Reshaping a nanobody against a bacterial SiaC family protein

Our starting design is a nanobody of 123 residues, and it has no reliable predicted position on its target, a bacterial SiaC family regulatory phosphoprotein domain-containing protein. Nothing here is measured: all structures and effects on binding are computed.

The target: MTRFSVQATSSSPHIEFDPETMSFEIKGESYPENCWAFYGPMFDWLETFFSGINGDRVEINMEILYFNSSSSKTFMDFFDMLDDQAEQGNNIVVNWRYHEENESAMECGEEFMEDVSCIKFNLVEFNDESEC

The starting binder: EVQLVESGGGLVKPGGSLRLSCAASGRTPYRMVLAWFRQAPGKEREFVSAINFKGKTYYADSVKGRFTISRDNAKNSLYLQMNSLRAEDTAVYYCAAAVFVEDEELPEQYLYWGQGTLVTVSS

Predicted starting complex, target first:
């Protein structure tokens, strides 16, 4: 299965899903004008990917500086999909990375963490002295 | 690949009822939004109803109160109970499915489509 790769823009994040390493990344800002157009292909790819795994570990690293309400809805749908996969026996880990000064991102991460049931959701703080 | 097959269409008099079924087969996504669209001769395909995997339902204003959508996740089946049928309900009814939609009423957001089943409402 081919990796899923999207380059970041000023309003949409970088997405890099590597099915060989099972390490997935979403990083940047997310306020695309049309969430379906931007995220739809990601969900299509994920459906195919998850149909081909069983009892595997998947790690998702998210570092979103800013996102709008439609992206928030999309992320909830994404985490619901991940929760379903964890319920089916896959080991799903989400690392929500936020800068120590970004209180908004931290609070949103806490709300997402409270909403998930089966995935392991980690809040991971970083600062400017950390490797970028 | 998901395959969708509609059934239950036919000829019915105004005021009558029909129940449409849609069976999903093949590799079915566990997380699908399922919908009914219809297309009358010479018209564009229009939204009828949708139901997401959490059971939330959506209806076009023209059918609200007369049509009821439902799903059976164990059988991967979608249903449309059509009551109080009118001549303007005459159309080919299509079953559609997608993993992700932002707007349930937009046909371009659905990935999988059935071949359709004809419903004719006539005296």
């Amino acid at each position: 299965m081919t990796r899923f790769s999207v380059q970041a823009t000023s309003s949409s994040p970088h997405i890099e899903f590597d099915p060989e390493t099972m390490s997935f990344e979403i990083k940047g800002e997310s306020y695309p004008e049309n969430c379906w157009a931007f995220y739809g292909p990601m969900f299509d790819w994920l459906e195919t990917f998850f149909s081909g795994i069983n009892g595997d570990r998947v790690e998702i690293n998210m570092e979103i500086l800013y996102f709008n309400s439609s992206s928030s809805k999309t992320f909830m749908d994404f985490f619901d999909m991940l929760d379903d996969q964890a319920e089916q026996g896959n080991n799903i880990v989400v690392n929500w990375r936020y800068h120590e000064e970004n209180e908004s991102a931290m609070e949103c991460g806490e709300e997402f963490m409270e909403d998930v049931s089966c995935i392991k959701f980690n809040l991971v703080e970083f600062n400017d002295e950390s490797e970028c | 690949e998901v395959q969708l097959v509609e059934s239950g269409g036919g000829l019915v008099k105004p005021g009558g009822s029909l129940r449409l079924s849609c069976a999903a087969s093949g590799r079915t996504p566990y997380r699908m939004v399922l919908a009914w669209f219809r297309q009358a001769p010479g018209k564009e395909r229009e939204f009828v109803s949708a139901i997401n995997f959490k059971g939330k339902t959506y209806y076009a204003d023209s059918v609200k109160g007369r049509f009821t959508i439902s799903r059976d996740n164990a059988k991967n089946s979608l249903y449309l109970q059509m009551n109080s049928l009118r001549a303007e309900d005459t159309a080919v009814y299509y079953c559609a499915a997608a993993v992700f939609v932002e707007d349930e009423e937009l046909p371009e957001q659905y990935l999988y489509w059935g071949q359709g089943t004809l419903v004719t409402v006539s005296s």

Residues are numbered sequentially along each chain, without an antibody scheme. Every mutation is in the binder and is made on the best design so far, the template.

Does combining R27L and R31H in the CDR1 loop with L111A in CDR3 strengthen the binder's hold? Without a settled pose, we cannot say what the old residues touch.

Result: Yes, predicted binding is far stronger, and this design becomes the template. His31 hydrogen-bonds to the target's Glu47 and Asp84 and rests against its Met81, while Leu27 and Ala111 make no lasting contact. Histidine plausibly suits this acidic patch, but the credit belongs to the three mutations together.

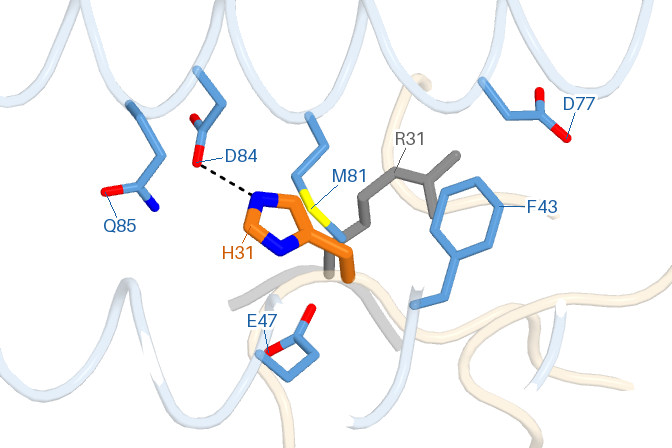
R31H near target Glu47, Met81 and Asp84, with the old side chain gray, the new one orange and target residues blue. The close-ups each come from a single predicted structure, whose polar contacts are dashed; a bond that most other predictions lack is treated as absent in the text.

Could Y30P, F53S, K54Y and Q109S cost the binder some grip? Tyr30 grazes the target's Glu47, and Gln109 meets its Trp36. In CDR2, Phe53 and Lys54 lie against target Asp80, with Phe53 also reaching Asp84.

Result: Yes, the predicted grip loosens greatly, and the template stays. No dependable pose remains. Losing a ring and a positive charge beside the aspartates may contribute, as may proline's constraint on CDR1.

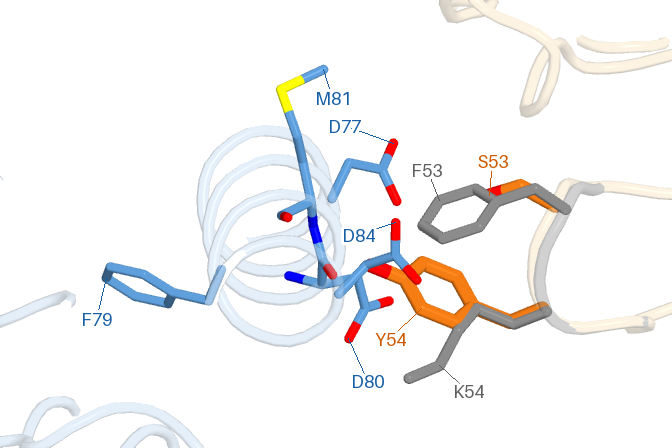
K54Y and F53S, overlaid on the template's pose, near target Asp80, Met81 and Asp84.

True or false: Y30S with K54H would cost the binder some binding. These replace the tyrosine brushing target Glu47 and the lysine against target Asp80.

Result: True, much of the predicted binding is lost, along with any clear placement. Histidine is mostly neutral, so weaker attraction to the acidic surface is conceivable, but this speaks only for the pair on this template.

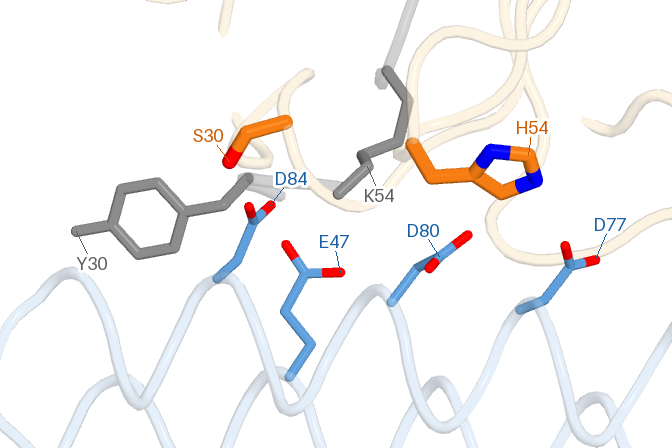
K54H and Y30S with target Glu47, Asp77, Asp80 and Asp84.

What are F53Y, F100Y, E102K and E104F likely to do to binding? Beyond Phe53 at the target's aspartates, these alter CDR3. Phe100 nestles among target Trp36, Tyr39, Phe43 and Thr74. Glu102 hydrogen-bonds to the target's Ser70 and Trp36 backbone, and Glu104 forms a salt bridge with its Lys73.

Result: Likely diminish it severely, leaving the pose unresolved. Reversing one charge and removing another probably undoes those polar links, though the two added hydroxyls may also matter.

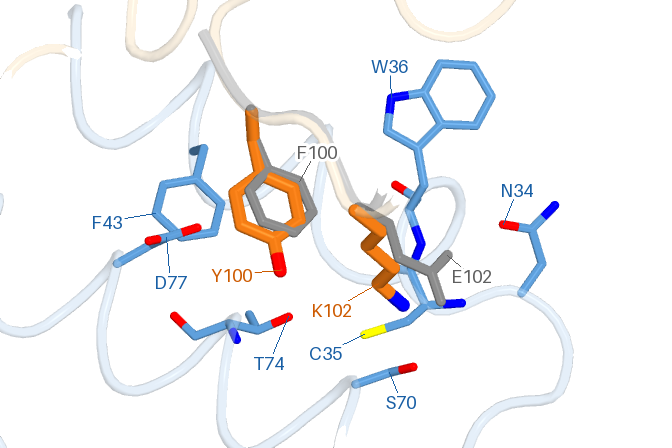
F100Y and E102K, overlaid on the template's pose, near target Trp36, Phe43 and Ser70.

Do Y30G, E105D and P107A disrupt association with the target? Tyr30 only skims target Glu47, and the binder's Glu105 and Pro107 have no regular partner.

Result: Yes, modelled association is badly disrupted, with no settled pose. The contacts hardly explain this. Adding glycine and removing proline may make the loops too flexible.

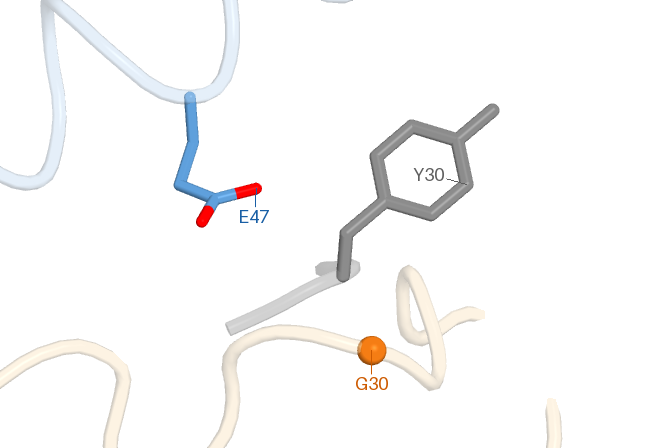
Y30G, overlaid on the template's pose, beside target Glu47.

How does predicted affinity change with Y30G, H31R, L34M and F53Y? His31 links the target's Glu47 and Asp84, Tyr30 and Phe53 border the same acidic patch, and Leu34 makes no stable contact.

Result: Predicted affinity falls steeply, and the binder has no definite position. Arginine may fail to reproduce histidine's hydrogen bonds here, but any of the four mutations could be responsible.

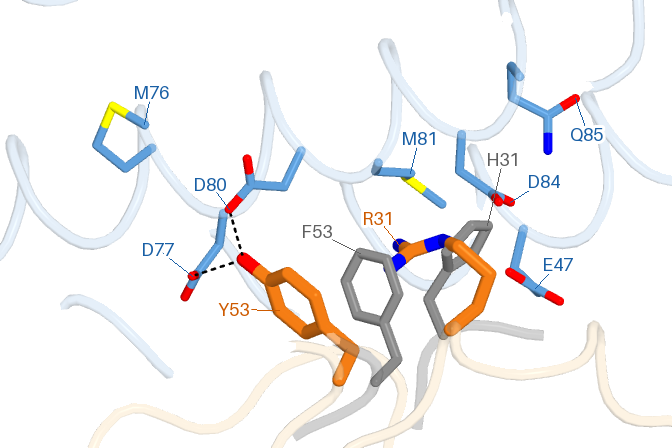
H31R and F53Y near target Glu47, Asp80 and Asp84.

Do F100L, E102D and E104D strengthen the binder's hold? Phe100 sits among the target's aromatic rings, while the two glutamates reach its Trp36, Ser70 and Lys73.

Result: No, computed binding gets much weaker, and no trustworthy pose emerges. Aspartate keeps the charge but is a carbon shorter, and leucine is hydrophobic but lacks a flat ring. Reach and shape may therefore matter in this loop.

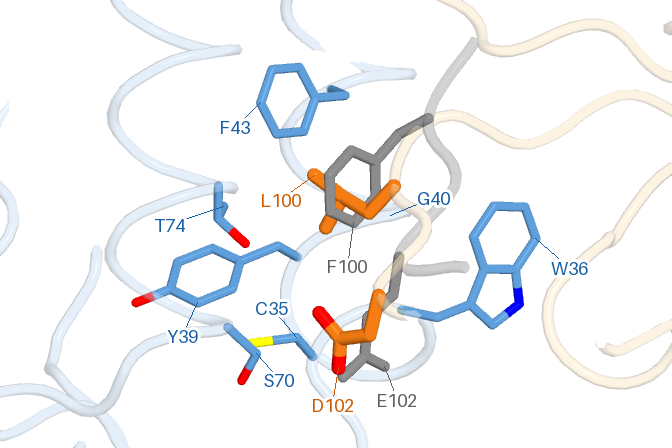
F100L and E102D near target Trp36, Tyr39, Phe43 and Ser70.

Could L27R, H31R, N52S and Q109H cost the binder some grip? Leu27 and Asn52 have no steady partners, His31 bonds to target Glu47 and Asp84, and Gln109 leans on target Trp36.

Result: Yes, the expected grip is far looser, and placement becomes uncertain. The two contacting positions are the natural suspects, although neither is tested alone.

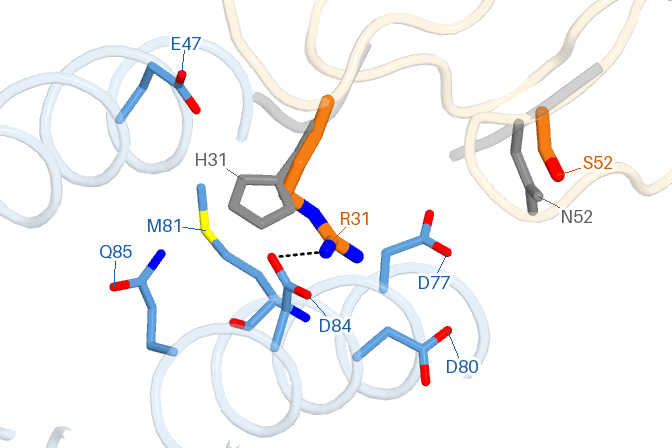
H31R and N52S with target Glu47, Asp80, Met81 and Asp84.

True or false: Y30G, H31R, N52T and F53Y would cost the binder some binding. Tyr30, His31 and Phe53 together cover target Glu47, Asp80, Met81 and Asp84, while Asn52 has no consistent contact.

Result: True, predicted binding drops heavily, with no firm pose. Three of these mutations also appeared together in an earlier losing design, which suggests that the trouble lies among them.

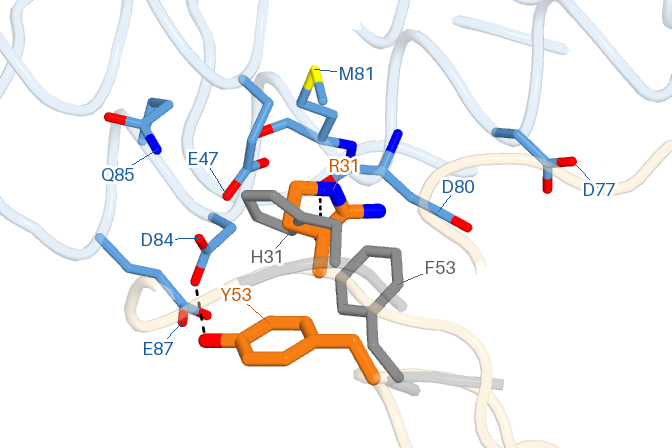
H31R and F53Y near target Glu47, Asp80, Met81 and Asp84.

What are F53L, V101I and E108D likely to do to binding? Phe53 rests on target Asp80 and Asp84, Val101 makes a backbone hydrogen bond to target Lys73, and Glu108 just brushes target Trp36.

Result: Likely diminish it greatly, so the template is unchanged. There is no reliable pose to inspect. The lost ring, or extra bulk beside a backbone bond, might upset the fit.

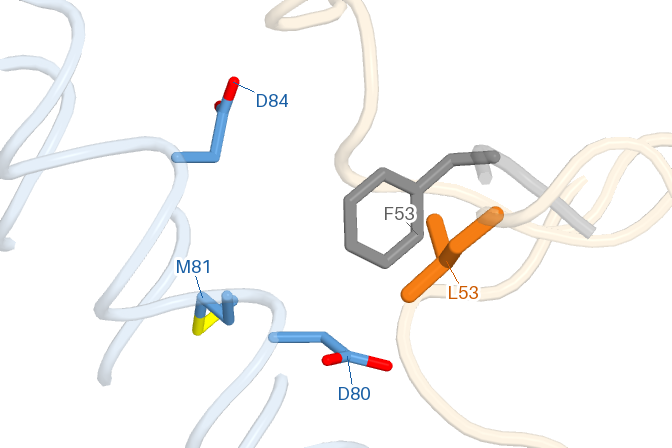
F53L beside target Asp80, Met81 and Asp84.

Do H31R, K54H, F100W and P107E disrupt association? His31 holds target Glu47 and Asp84, Lys54 touches target Asp80, Phe100 occupies the aromatic patch, and Pro107 has no lasting contact.

Result: No, modelled association is promoted, and all four mutations enter the template. Trp100 keeps the phenylalanine's neighbours, though not its backbone bond to target Trp36, and adds packing on target Gly40 and Asp77 and a hydrogen bond to the latter. His54 lies against target Asp80 and Asp83. Arg31 trades the old partners for a hydrogen bond to target Ser51, while the binder's Thr28 picks up target Glu47. Glu107 finds no partner.

Tryptophan, a larger ring with an NH donor, seems well matched to an aromatic patch edged by an acid, though it is not isolated here. Notice that H31R and K54H both appeared in losing designs, so a group's loss need not condemn each member.

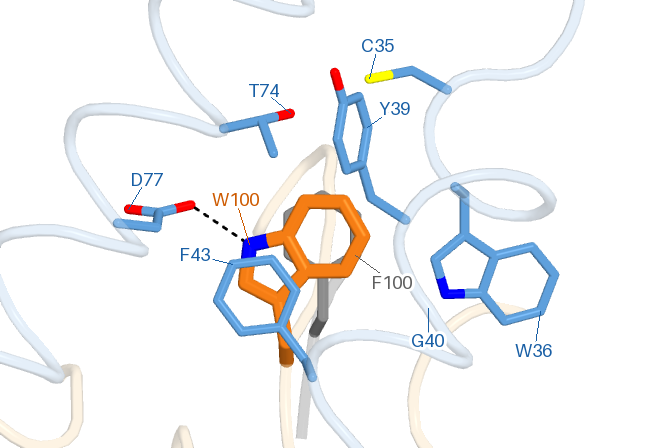
F100W among target Trp36, Tyr39, Gly40, Phe43, Thr74 and Asp77.

How does predicted affinity change with R31L and V101K? Arg31 now bonds to target Ser51, and Val101 keeps its backbone bond to target Lys73.

Result: Predicted affinity falls sharply, and the pose is no longer defined. Leucine's side chain cannot hydrogen-bond, and the new lysine may be repelled by the target's Lys73. Either could account for the loss.

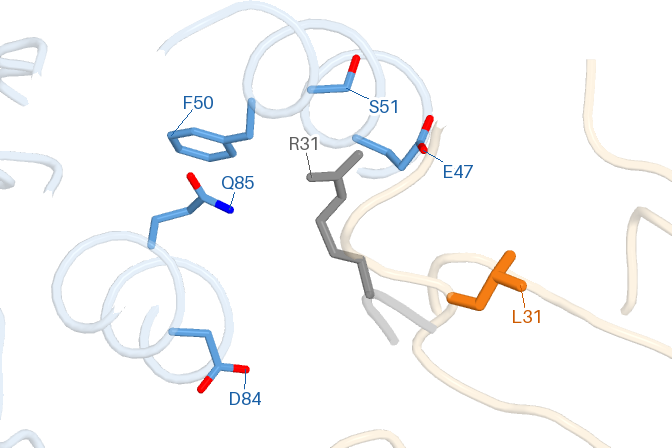
R31L near target Glu47, Phe50, Ser51 and Asp84.

Do L27R and Y30S strengthen the binder's hold? Leu27 has no stable contact, and Tyr30 now merely grazes target Gln88.

Result: Yes, predicted binding strengthens, and this design becomes the template. Arg27 has no steady partner, but Ser30 hydrogen-bonds to target Glu47 through both backbone and side chain. Pro29 settles against that glutamate as Thr28 lets go. Arg31 leaves the target's Ser51 to form a salt bridge with its Asp80 and lie along its Met81.

A small polar residue probably lets CDR1 sit more snugly. Ser30 and His54 fared badly together on an earlier template, so their value appears to depend on the surrounding residues.

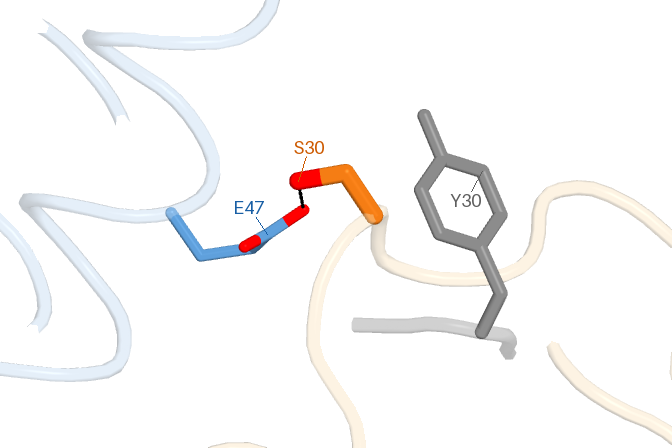
Y30S beside target Glu47, with the old binder overlaid on the new pose.

Could H54K, V99I, W100Y and Q109L cost the binder some grip? His54 hydrogen-bonds to target Asp80, and Val99 touches target Phe43 and Glu47. Trp100 spans the aromatic patch to target Asp77, and Gln109 meets target Trp36.

Result: Yes, the computed grip loosens drastically, and no convincing pose survives. Tyrosine may be unable to match tryptophan's packing and bonding geometry, but all four mutations alter contacting residues.

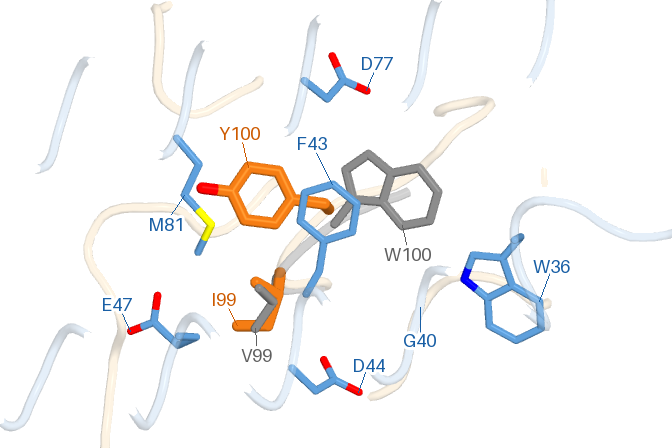
W100Y and V99I, overlaid on the template's pose, near target Trp36, Phe43, Glu47 and Asp77.

True or false: S30G, L34M, W100F and E107A would cost the binder some binding. Ser30 bonds to target Glu47 and Trp100 to target Asp77, while Leu34 and Glu107 lack regular contacts.

Result: True, a great deal of predicted binding is lost, and the template stays. Gly30 no longer holds target Glu47. Phe100 retains the target's Trp36, Phe43 and Thr74 but misses its Tyr39, Gly40 and Asp77, and Arg31 loses its salt bridge to target Asp80. Met34 and Ala107 remain without partners, so positions 30 and 100 are the likelier causes.

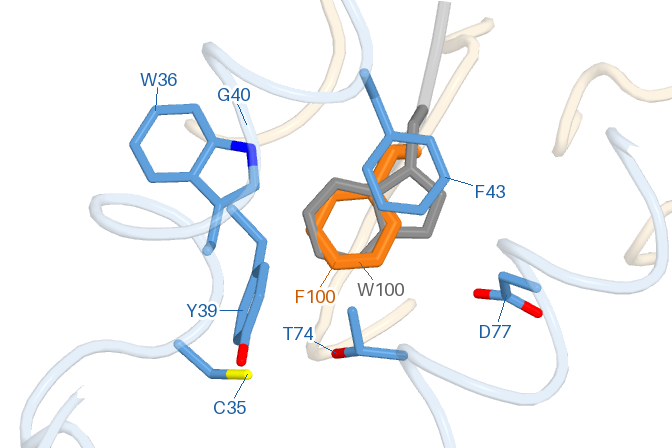
W100F among target Trp36, Tyr39, Phe43, Thr74 and Asp77.

What are M32L, L34M and A111K likely to do to binding? None of the three old residues touches the target consistently.

Result: Likely nothing much, and we keep the template. Leu32 and Met34 stay out of steady contact. Lys111 gains a salt bridge with target Asp44 to no evident benefit, perhaps because pairing the charges barely repays the cost of shedding their water.

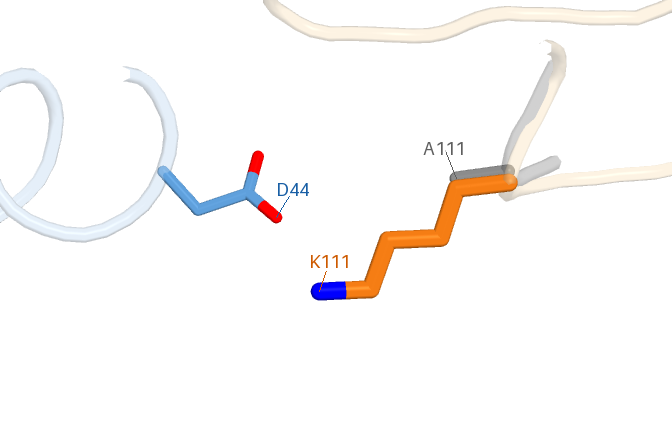
A111K beside target Asp44.

The best design overall is the template formed by L27R and Y30S, which is predicted to bind far better than the start, with a well-defined interface. Positions 27 and 31 have returned to arginine, leaving Y30S, K54H, F100W, P107E and L111A as the net mutations.

Its sequence: EVQLVESGGGLVKPGGSLRLSCAASGRTPSRMVLAWFRQAPGKEREFVSAINFHGKTYYADSVKGRFTISRDNAKNSLYLQMNSLRAEDTAVYYCAAAVWVEDEELEEQYAYWGQGTLVTVSS

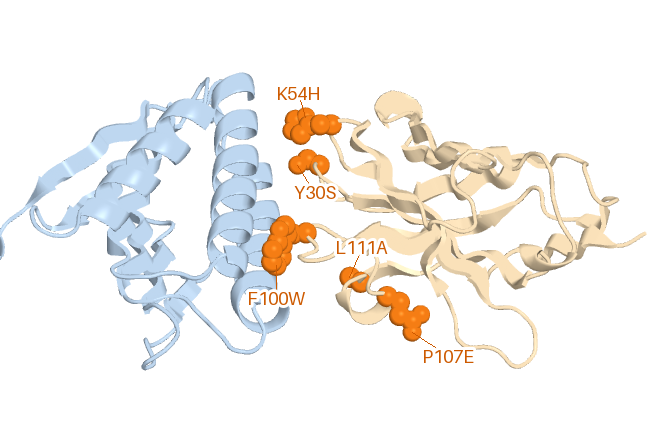
The whole final complex, with the target pale blue, the binder pale orange and side chains that differ from the start as orange spheres.

So what does this target want? On its aromatic patch, the predictions favor tryptophan at binder position 100, lying against target Trp36, Tyr39, Gly40, Phe43 and Thr74 and hydrogen-bonding to Asp77. Around it, the binder's Val99 covers target Phe43 and Glu47, while its Glu102 and Gln109 rest on target Trp36.

On the acidic helical surface, they favor hydrogen-bond donors and a well-placed positive charge. That means a small serine at 30, next to Pro29, for target Glu47, an arginine at 31 that bridges target Asp80 and Asp84 while lying on Met81, and a histidine at 54 for target Asp80.

The predictions disfavor designs with glycine or proline at 30, smaller side chains at 100, lysine at 101 or 102, shortened CDR3 glutamates, or a replacement for Phe53. All of these come from grouped mutations, so each is a caution to test again when the neighbouring residues change.